The target is a DUF3303 domain-containing protein from Bacteroidota, possibly a single domain of it: MKLTDSCAGFSKLRIQWIYYRFKLRLKTVVMARYLVEVSHSADKIECLRSIQIFLSTGSHFLTNADWGCLDGEHKAWFIMEVDSKDEALRIVPSFYWKDTKITLLNKFKLKEVEELLRQHRV

The starting binder is a 121-residue nanobody: QVQLVESGGGLVQAGGSLRLSCTASGYTISDYAMAWYRQAPGKERELVAAITSSGLTDYADSVKGRFTISRDNTKNTVSLQMDSLKPEDTAVYYCNAWKGFRPRNPGNDFWGQGTQVTVSS

Predicted starting complex, target first:
């Protein structure tokens, strides 16, 4: 087996296989955590209008969103546990869909990471 | 090059129906969200209807129950069925596509040239 970076004991296929197994384990999770990030205008008045819209929706998630406007980050964030990115997006008013990023979040436990590193001899 | 081409606009009497169609060339729409926007004279462009790559839809309140957005990925087409048309629906209608679940940017946000819809008494 040839190693591309002179790292002892690793192969490209073994690394891909371990990553694939890790991905499969995550896929069996019934619910997943998603970070929803909605960008809005840097204009002060438009920012206030976006906050007003969120607070007016009656959605628990939108009314409890965190905002970065005062730190110069013109975004709102909230986390949902749902079955898909589409289900997370459904909460967001469709006017903001083009400005919405949704990220699948994962947690790791130290023992899991140490075991994976041990299998790669690192 | 990526193009969106609208068709199906025209003149119709109040209470009538039209079906707008938008066909993409230069890429497949299967990974894209699609939307219809409209702009009446003297007004800002507004979202009318949107559909995600997986089929989640939403509508502006003013058209909910009267308009239906749909997509056909095999024909690379998104459609807007417009029923019970009113004079206030008169506008240029634009097809739009963007890659969902991420912030838009110029390389991922495509617009058609628009098609005129006129609803008369």
């Amino acid at each position: 087996m040839k190693l591309t970076d002179s790292c002892a004991g690793f192969s490209k296929l073994r690394i891909q296989w371990i990553y694939y197994r890790f991905k499969l384990r995550l896929k069996t999770v019934v619910m997943a955590r998603y970070l929803v990030e909605v960008s809005h205008s840097a204009d002060k008045i438009e920012c206030l209008r976006s906050i007003q819209i969120f607070l007016s929706t009656g959605s628990h998630f939108l009314t409890n969103a965190d905002w970065g406007c005062l730190d110069g980050e013109h975004k709102a964030w909230f986390i949902m546990e749902v079955d898909s990115k589409d289900e997370a997006l459904r909460i967001v008013p469709s006017f903001y869909w083009k400005d919405t990023k949704i990220t699948l979040l994962n947690k790791f436990k130290l023992k899991e990471v140490e075991e994976l590193l041990r299998q790669h001899r690192v | 090059q990526v193009q969106l081409v609208e068709s199906g606009g025209g003149l119709v009497q109040a209470g009538g129906s039209l079906r707008l169609s938008c066909t993409a060339s230069g890429y497949t729409i299967s990974d894209y969200a699609m939307a219809w926007y409209r702009q009446a004279p003297g007004k800002e462009r507004e979202l009318v209807a949107a559909i995600t790559s997986s089929g989640l839809t939403d509508y502006a309140d003013s058209v909910k129950g009267r308009f239906t957005i749909s997509r056909d990925n095999t024909k690379n087409t998104v459609s807007l069925q417009m029923d019970s048309l009113k004079p206030e629906d008169t506008a240029v209608y634009y097809c739009n596509a963007w890659k969902g679940f991420r912030p838009r940017n110029p390389g991922n946000d495509f617009w058609g040239q628009g098609t005129q819809v006129t609803v008369s008494s």

The site combines helical target residues (Lys85, Asp86, Leu89, Arg90, Ser94, Phe95, Trp97), a loop (Lys98, Asp99) and a strand (Thr100, Lys101, Ile102). The binder's CDR2 lies against the helical part and, with binder Trp98, surrounds target Trp97, while CDR3 runs along the loop and strand. Numbering is sequential along each chain, with no antibody scheme applied.

All structures and binding effects here are computed, and none has been measured. Each mutant is compared with the parent, the best design up to that point.

## Mutant 1: F101R

F101R in CDR3 lowers predicted affinity. The parent's Phe101 rests against target Lys85, Asp86, Leu89 and Ile102, and its backbone hydrogen-bonds to Ile102. The mutant cannot be placed reliably. Arginine might pair with target Asp86, but it probably replaces the ring poorly and brings positive charge near target Lys85.

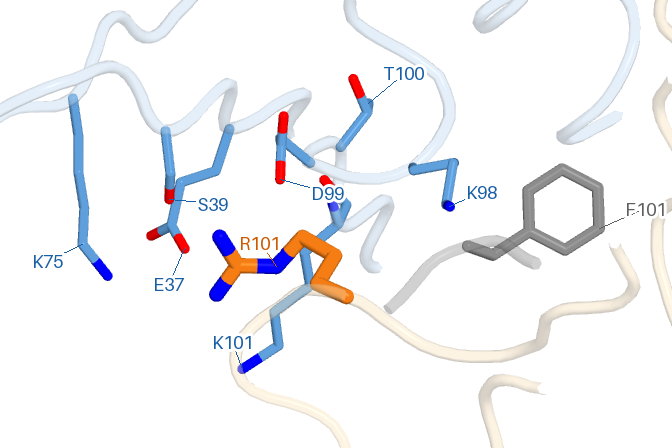
F101R overlaid on the parent's pose near target Lys98, Asp99, Thr100 and Lys101, with the old side chain gray, the new one orange and target residues blue. Here and below, any dashes link polar atoms that lie close in one sampled model; a bond that most other predictions lack is treated as absent in the text.

## Mutant 2: A50Y + L56M + R102S

A50Y + L56M + R102S scores far below the parent, with an uncertain binding mode. In the parent's CDR2, Ala50 and Leu56 both contact target Trp97, whereas CDR3 Arg102 only grazes the target strand. Tyrosine may be too large for the alanine's space, though the changes cannot be separated.

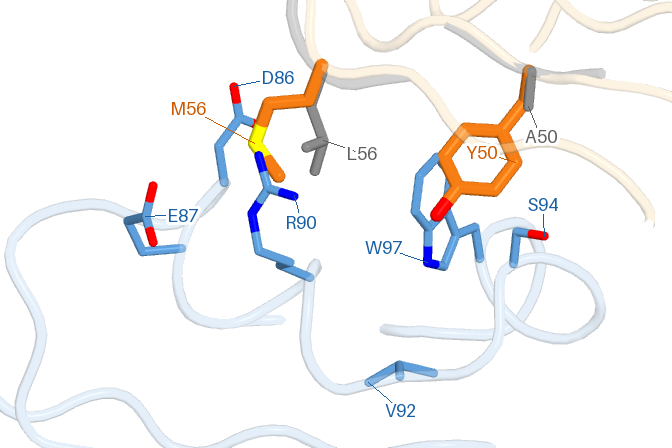
L56M and A50Y overlaid on the parent's pose, with target Asp86, Arg90, Ser94 and Trp97.

## Mutant 3: F101Y

With F101Y, predicted affinity rises. The binder's ring keeps its contacts with target Lys85 and Ile102, and the backbone bond to Ile102 survives. Contact with target Leu89 goes, but a hydrogen bond to target Asp86 appears. A hydroxyl is a natural partner for that carboxylate and probably explains the gain. This mutant becomes the parent.

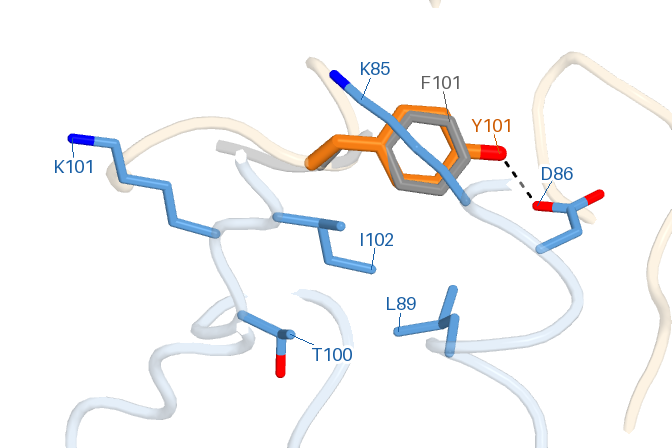
F101Y with target Lys85, Asp86, Leu89 and Ile102.

## Mutant 4: L56E + R102D + R104N

Predicted affinity falls sharply for L56E + R102D + R104N, and the model finds no dependable complex. Binder Leu56 had been nestled among target Asp86, Leu89, Arg90 and Trp97, a partly greasy, partly acidic setting that may suit glutamate badly. Removing binder Arg104 also sacrifices its salt bridge to target Asp99. Any of the changes could contribute.

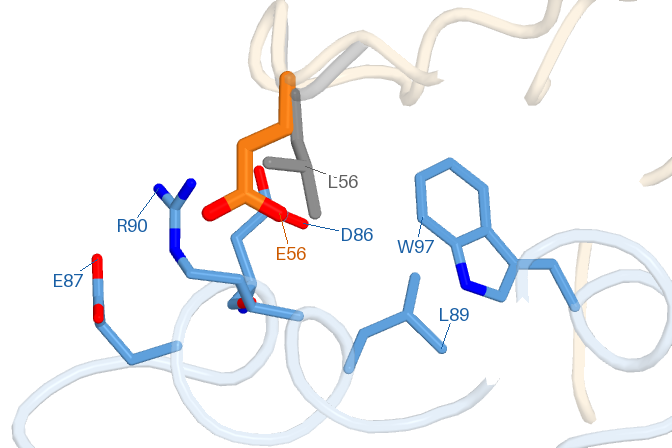
L56E overlaid on the parent's pose, with target Asp86, Leu89, Arg90 and Trp97.

## Mutant 5: R102W + P103W

R102W + P103W is predicted to bind much more weakly. In the parent, Arg102 skims target Thr100 and Lys101, and Pro103 leans on that lysine. The mutant's position is unresolved, but adjacent tryptophans could plausibly crowd the strand or reshape CDR3.

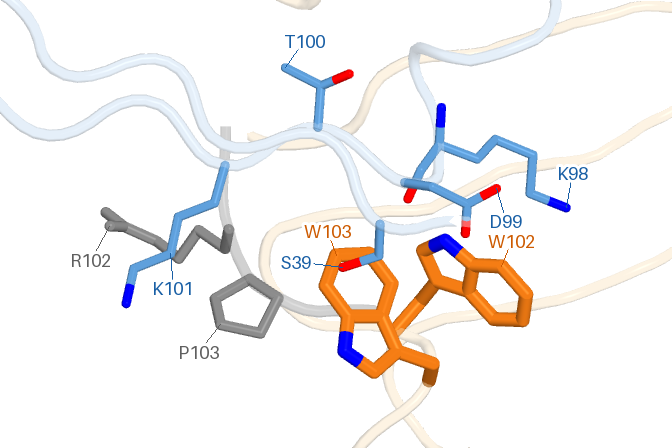
R102W and P103W overlaid on the parent's pose, with target Asp99, Thr100 and Lys101.

## Mutant 6: G55T + L56Y + Y101L

For G55T + L56Y + Y101L, predicted affinity is much lower, and no trustworthy pose emerges. Leucine cannot make binder Tyr101's side-chain hydrogen bond to target Asp86. The CDR2 changes meanwhile add bulk at Gly55, which brushes the same aspartate, and at the well-surrounded Leu56, so the cause remains ambiguous.

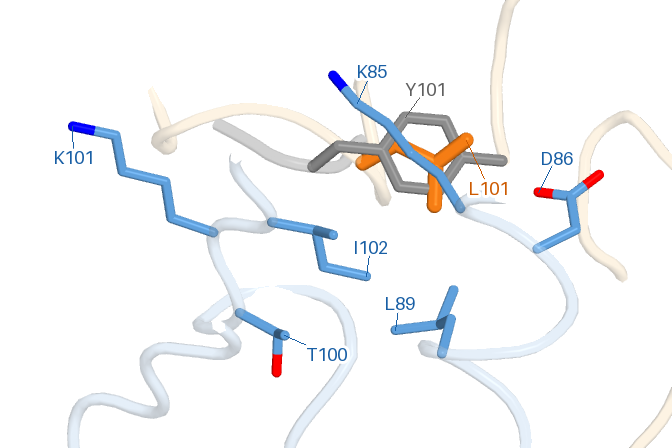
Y101L with target Lys85, Asp86, Leu89 and Ile102.

## Mutant 7: Y101W

Y101W alone scores far below the parent. Tyr101's fit against target Lys85, Asp86 and Ile102 gives way to an arrangement the model cannot settle. Aromatic character is evidently insufficient: the indole is probably too broad, and its hydrogen-bond donor sits in a different place.

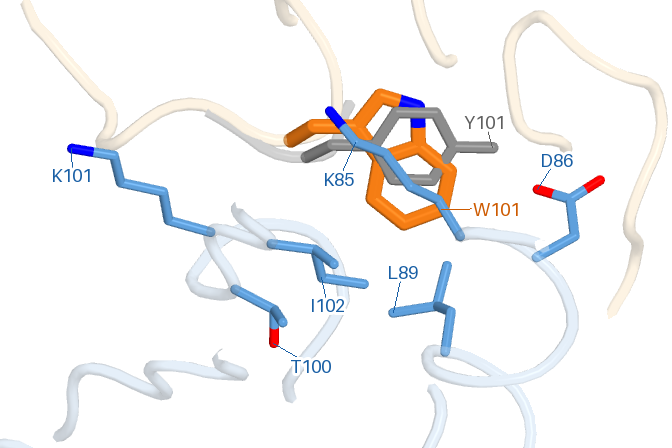
Y101W with target Lys85, Asp86, Leu89 and Ile102.

## Mutant 8: P103G

P103G is predicted to bind more tightly. The binder gives up proline's contact with target Lys101, and Gly103 forms a backbone hydrogen bond to target Thr100. Binder Arg104 gains a backbone bond to target Lys98, and both it and binder Asp109 pick up packing against that lysine.

Glycine supplies the amide hydrogen and flexibility that proline lacks, which likely lets CDR3 pair more fully with the target's main chain. The change is carried forward.

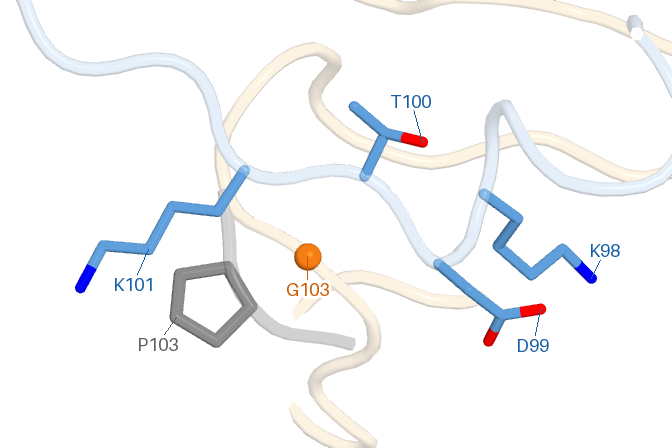
P103G with target Lys98, Asp99, Thr100 and Lys101.

## Mutant 9: S54I + L56F + R104F

Predicted affinity falls a long way with S54I + L56F + R104F, whose docking is unreliable. The changes remove the groups behind binder Ser54's hydrogen bond to target Asp86 and binder Arg104's salt bridge to target Asp99, while enlarging Leu56. Together, these hydrophobic replacements seem ill suited to so charged a surface.

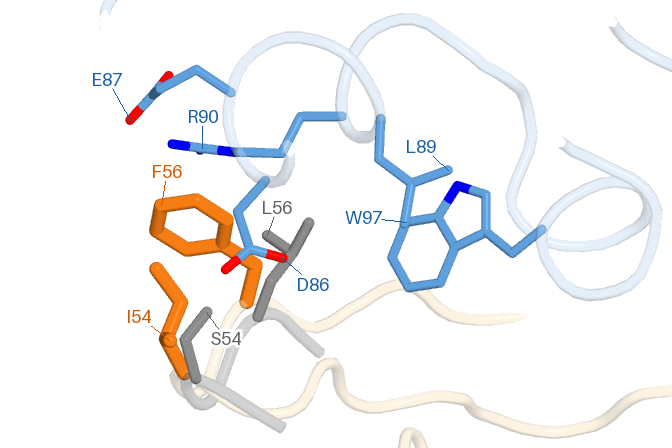
L56F and S54I with target Asp86, Leu89, Arg90 and Trp97.

## Mutant 10: Y101P + R102K

Y101P + R102K gives much lower predicted affinity and no well-defined complex. Lysine is a conservative change at a peripheral binder position, so suspicion falls on the proline, without proof. It removes the tyrosine ring and hydroxyl, and could disrupt backbone pairing with target Ile102.

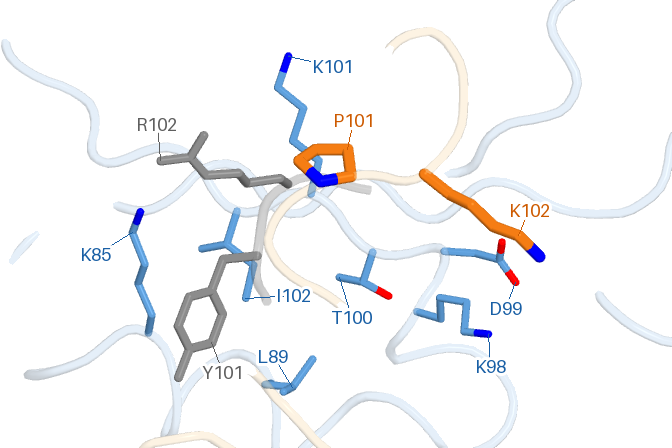
Y101P and R102K overlaid on the parent's pose, with target Lys85, Thr100, Lys101 and Ile102.

## Mutant 11: T52H

T52H in CDR2 is predicted to bind far more weakly. The parent's Thr52 hydrogen-bonds to target Asp86 and fits against both it and target Trp97. His52 loses all of that and contacts target Leu89 instead. The imidazole appears too large to stand in for a short hydroxyl side chain.

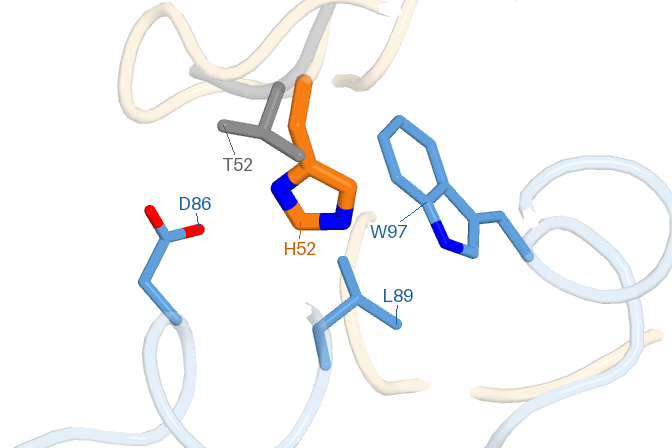
T52H with target Asp86, Leu89 and Trp97.

## Mutant 12: Y101D + R104N + D109Y

Y101D + R104N + D109Y scores far below the parent and cannot be positioned with confidence. The changes eliminate the charges that link binder Arg104 to target Asp99 and binder Asp109 to target Lys98. They also put an acid where binder Tyr101 met target Asp86. Lost charge complementarity is a reasonable explanation, though no single change is isolated.

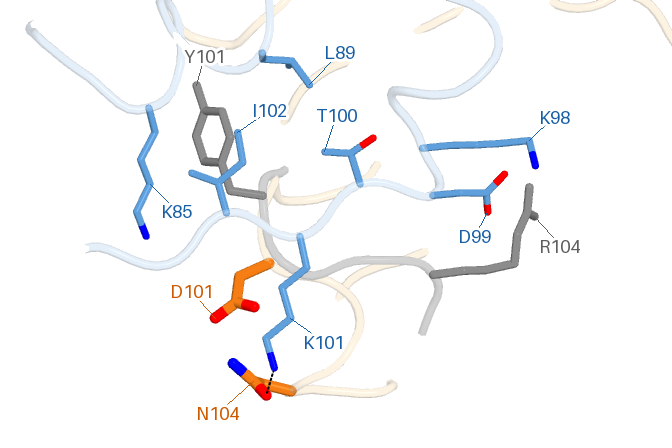
Y101D and R104N with target Lys85, Lys98, Asp99 and Ile102.

## Mutant 13: Y101N

Predicted affinity is lower with Y101N. Binder Asn101 retains the backbone bond to target Ile102, but loses the ring's packing and the hydrogen bond to target Asp86. Binder Thr52 also loses its packing against that aspartate. Asparagine seems able to preserve the main-chain pairing while being too short to do tyrosine's other work.

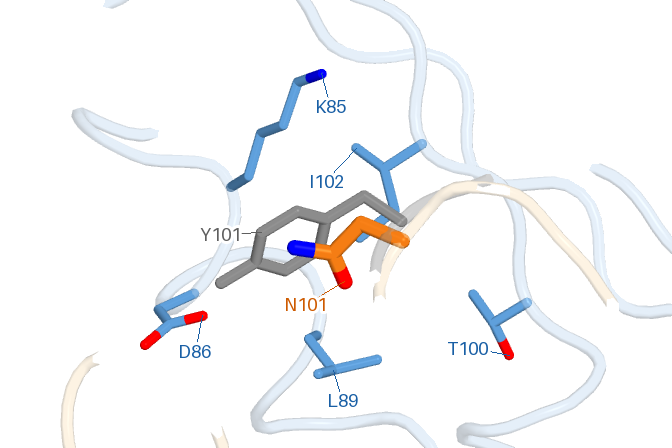
Y101N with target Lys85, Asp86, Leu89 and Ile102.

## Mutant 14: M34L + T52S

With M34L + T52S, predicted affinity falls steeply and the pose becomes uncertain. Binder Met34, in CDR1, has no persistent target contact, while serine keeps Thr52's hydroxyl but drops a methyl near target Asp86 and Trp97. These contacts do not readily explain so large a loss. Position 34 usually faces the nanobody core, so an indirect effect is possible.

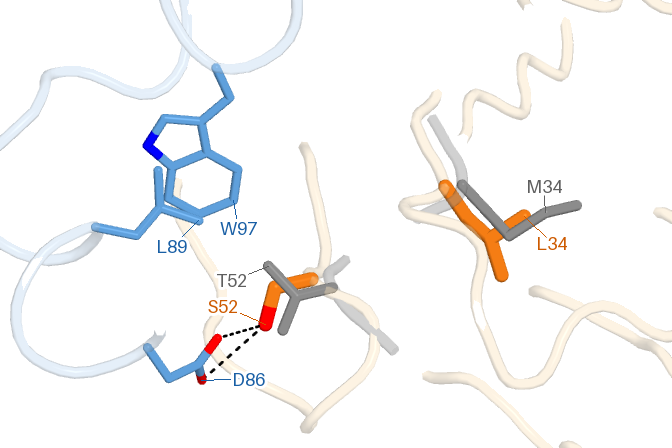
T52S and M34L, with target Asp86, Leu89 and Trp97.

## Mutant 15: R104D

R104D is predicted to bind more weakly. Binder Arg104 had a salt bridge to target Asp99, plus packing and a backbone bond with target Lys98. Asp104 merely brushes target Lys101, and binder Asp109 loses its packing against Lys98. Although the arginine sits close to that like-charged lysine, its interactions apparently outweigh any repulsion.

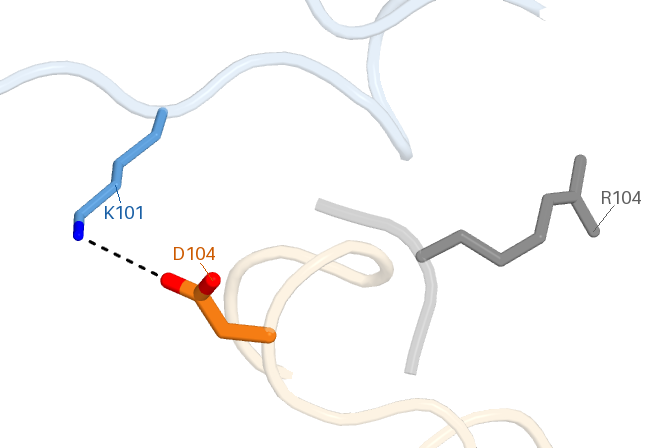
R104D with target Lys101, the parent binder overlaid on the mutant's pose.

## Mutant 16: S30R + S54G + N105S

S30R + S54G + N105S scores above the parent. Binder positions 30 in CDR1 and 105 in CDR3 make no lasting target contact before or after. In CDR2, Ser54's hydrogen bond to target Asp86 is lost, leaving Gly54 only a glancing contact. The contacts do not explain the gain, though they show that this bond is dispensable here. All three changes pass into the new parent.

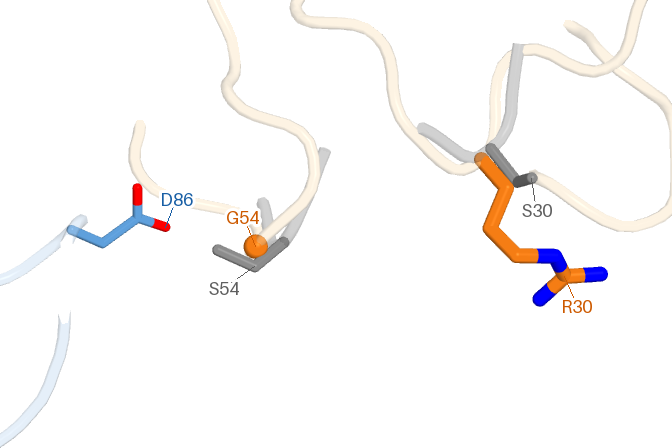
S54G and S30R, with target Asp86.

## Mutant 17: M34F + T52S

Predicted affinity is higher with M34F + T52S. Binder Ser52 keeps the hydrogen bond to target Asp86 but loses threonine's packing against it and target Trp97. Binder Phe34 stays away from the target, and binder Arg104 gains packing against target Asp99.

T52S also appeared in mutant 14, with the opposite outcome. Phenylalanine may support the loops better than leucine, but the parent differs too, so neither change can be credited alone. Both are kept.

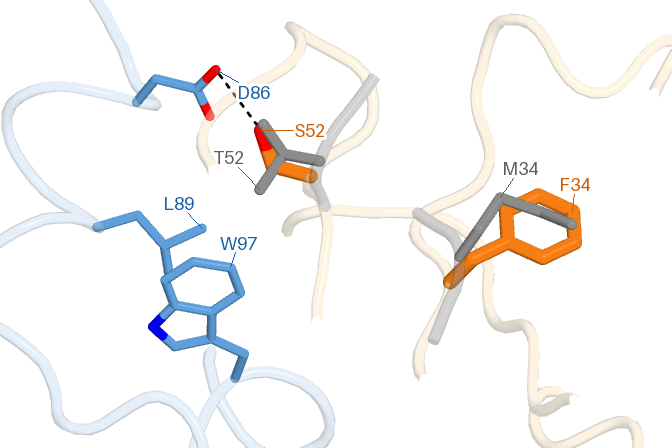
T52S and M34F, with target Asp86, Leu89 and Trp97.

## The final design

Mutant 17 is the best design overall, with a confidently modelled interface and much higher predicted affinity than the start. It carries S30R + M34F + T52S + S54G + F101Y + P103G + N105S.

Its sequence is: QVQLVESGGGLVQAGGSLRLSCTASGYTIRDYAFAWYRQAPGKERELVAAISSGGLTDYADSVKGRFTISRDNTKNTVSLQMDSLKPEDTAVYYCNAWKGYRGRSPGNDFWGQGTQVTVSS

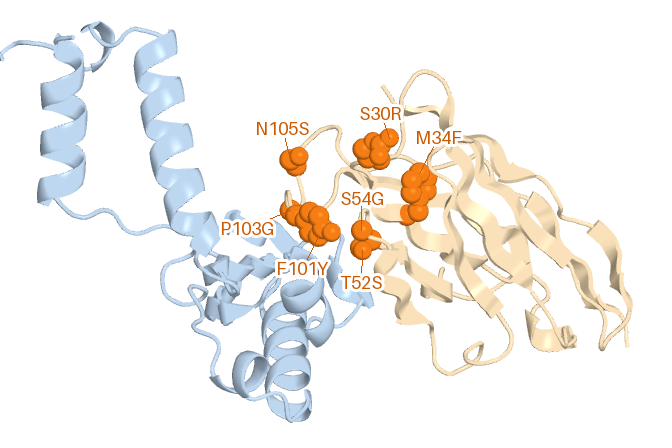
The final complex, with the target pale blue, the binder pale orange and side chains that differ from the start as orange spheres.

## What this target wants

The predictions favor a CDR3 that pairs its backbone with target Lys98, Thr100 and Ile102, helped by glycine at binder position 103. Binder position 101 does best as tyrosine, whose ring meets target Lys85 and Ile102 while it hydrogen-bonds to target Asp86. Binder position 52 favors a small hydroxyl side chain directed at the same aspartate.

Target Trp97 is covered by binder Ala50, Leu56, Asp58 and Trp98, with Asp58 also hydrogen-bonding to target Ser94. The target's charged loop finds complementary partners: binder Arg104 for Asp99, and binder Asp109 and Asn96 for Lys98. Of these binder positions, only 104 is tested alone, so support for the rest comes mainly from the modelled contacts.

In the binder, the predictions argue against arginine, tryptophan or asparagine at 101, histidine at 52 and aspartate at 104. Added bulk around 50, 54 to 56 and 102 to 103 also looks unfavorable, although that evidence comes only from combined changes.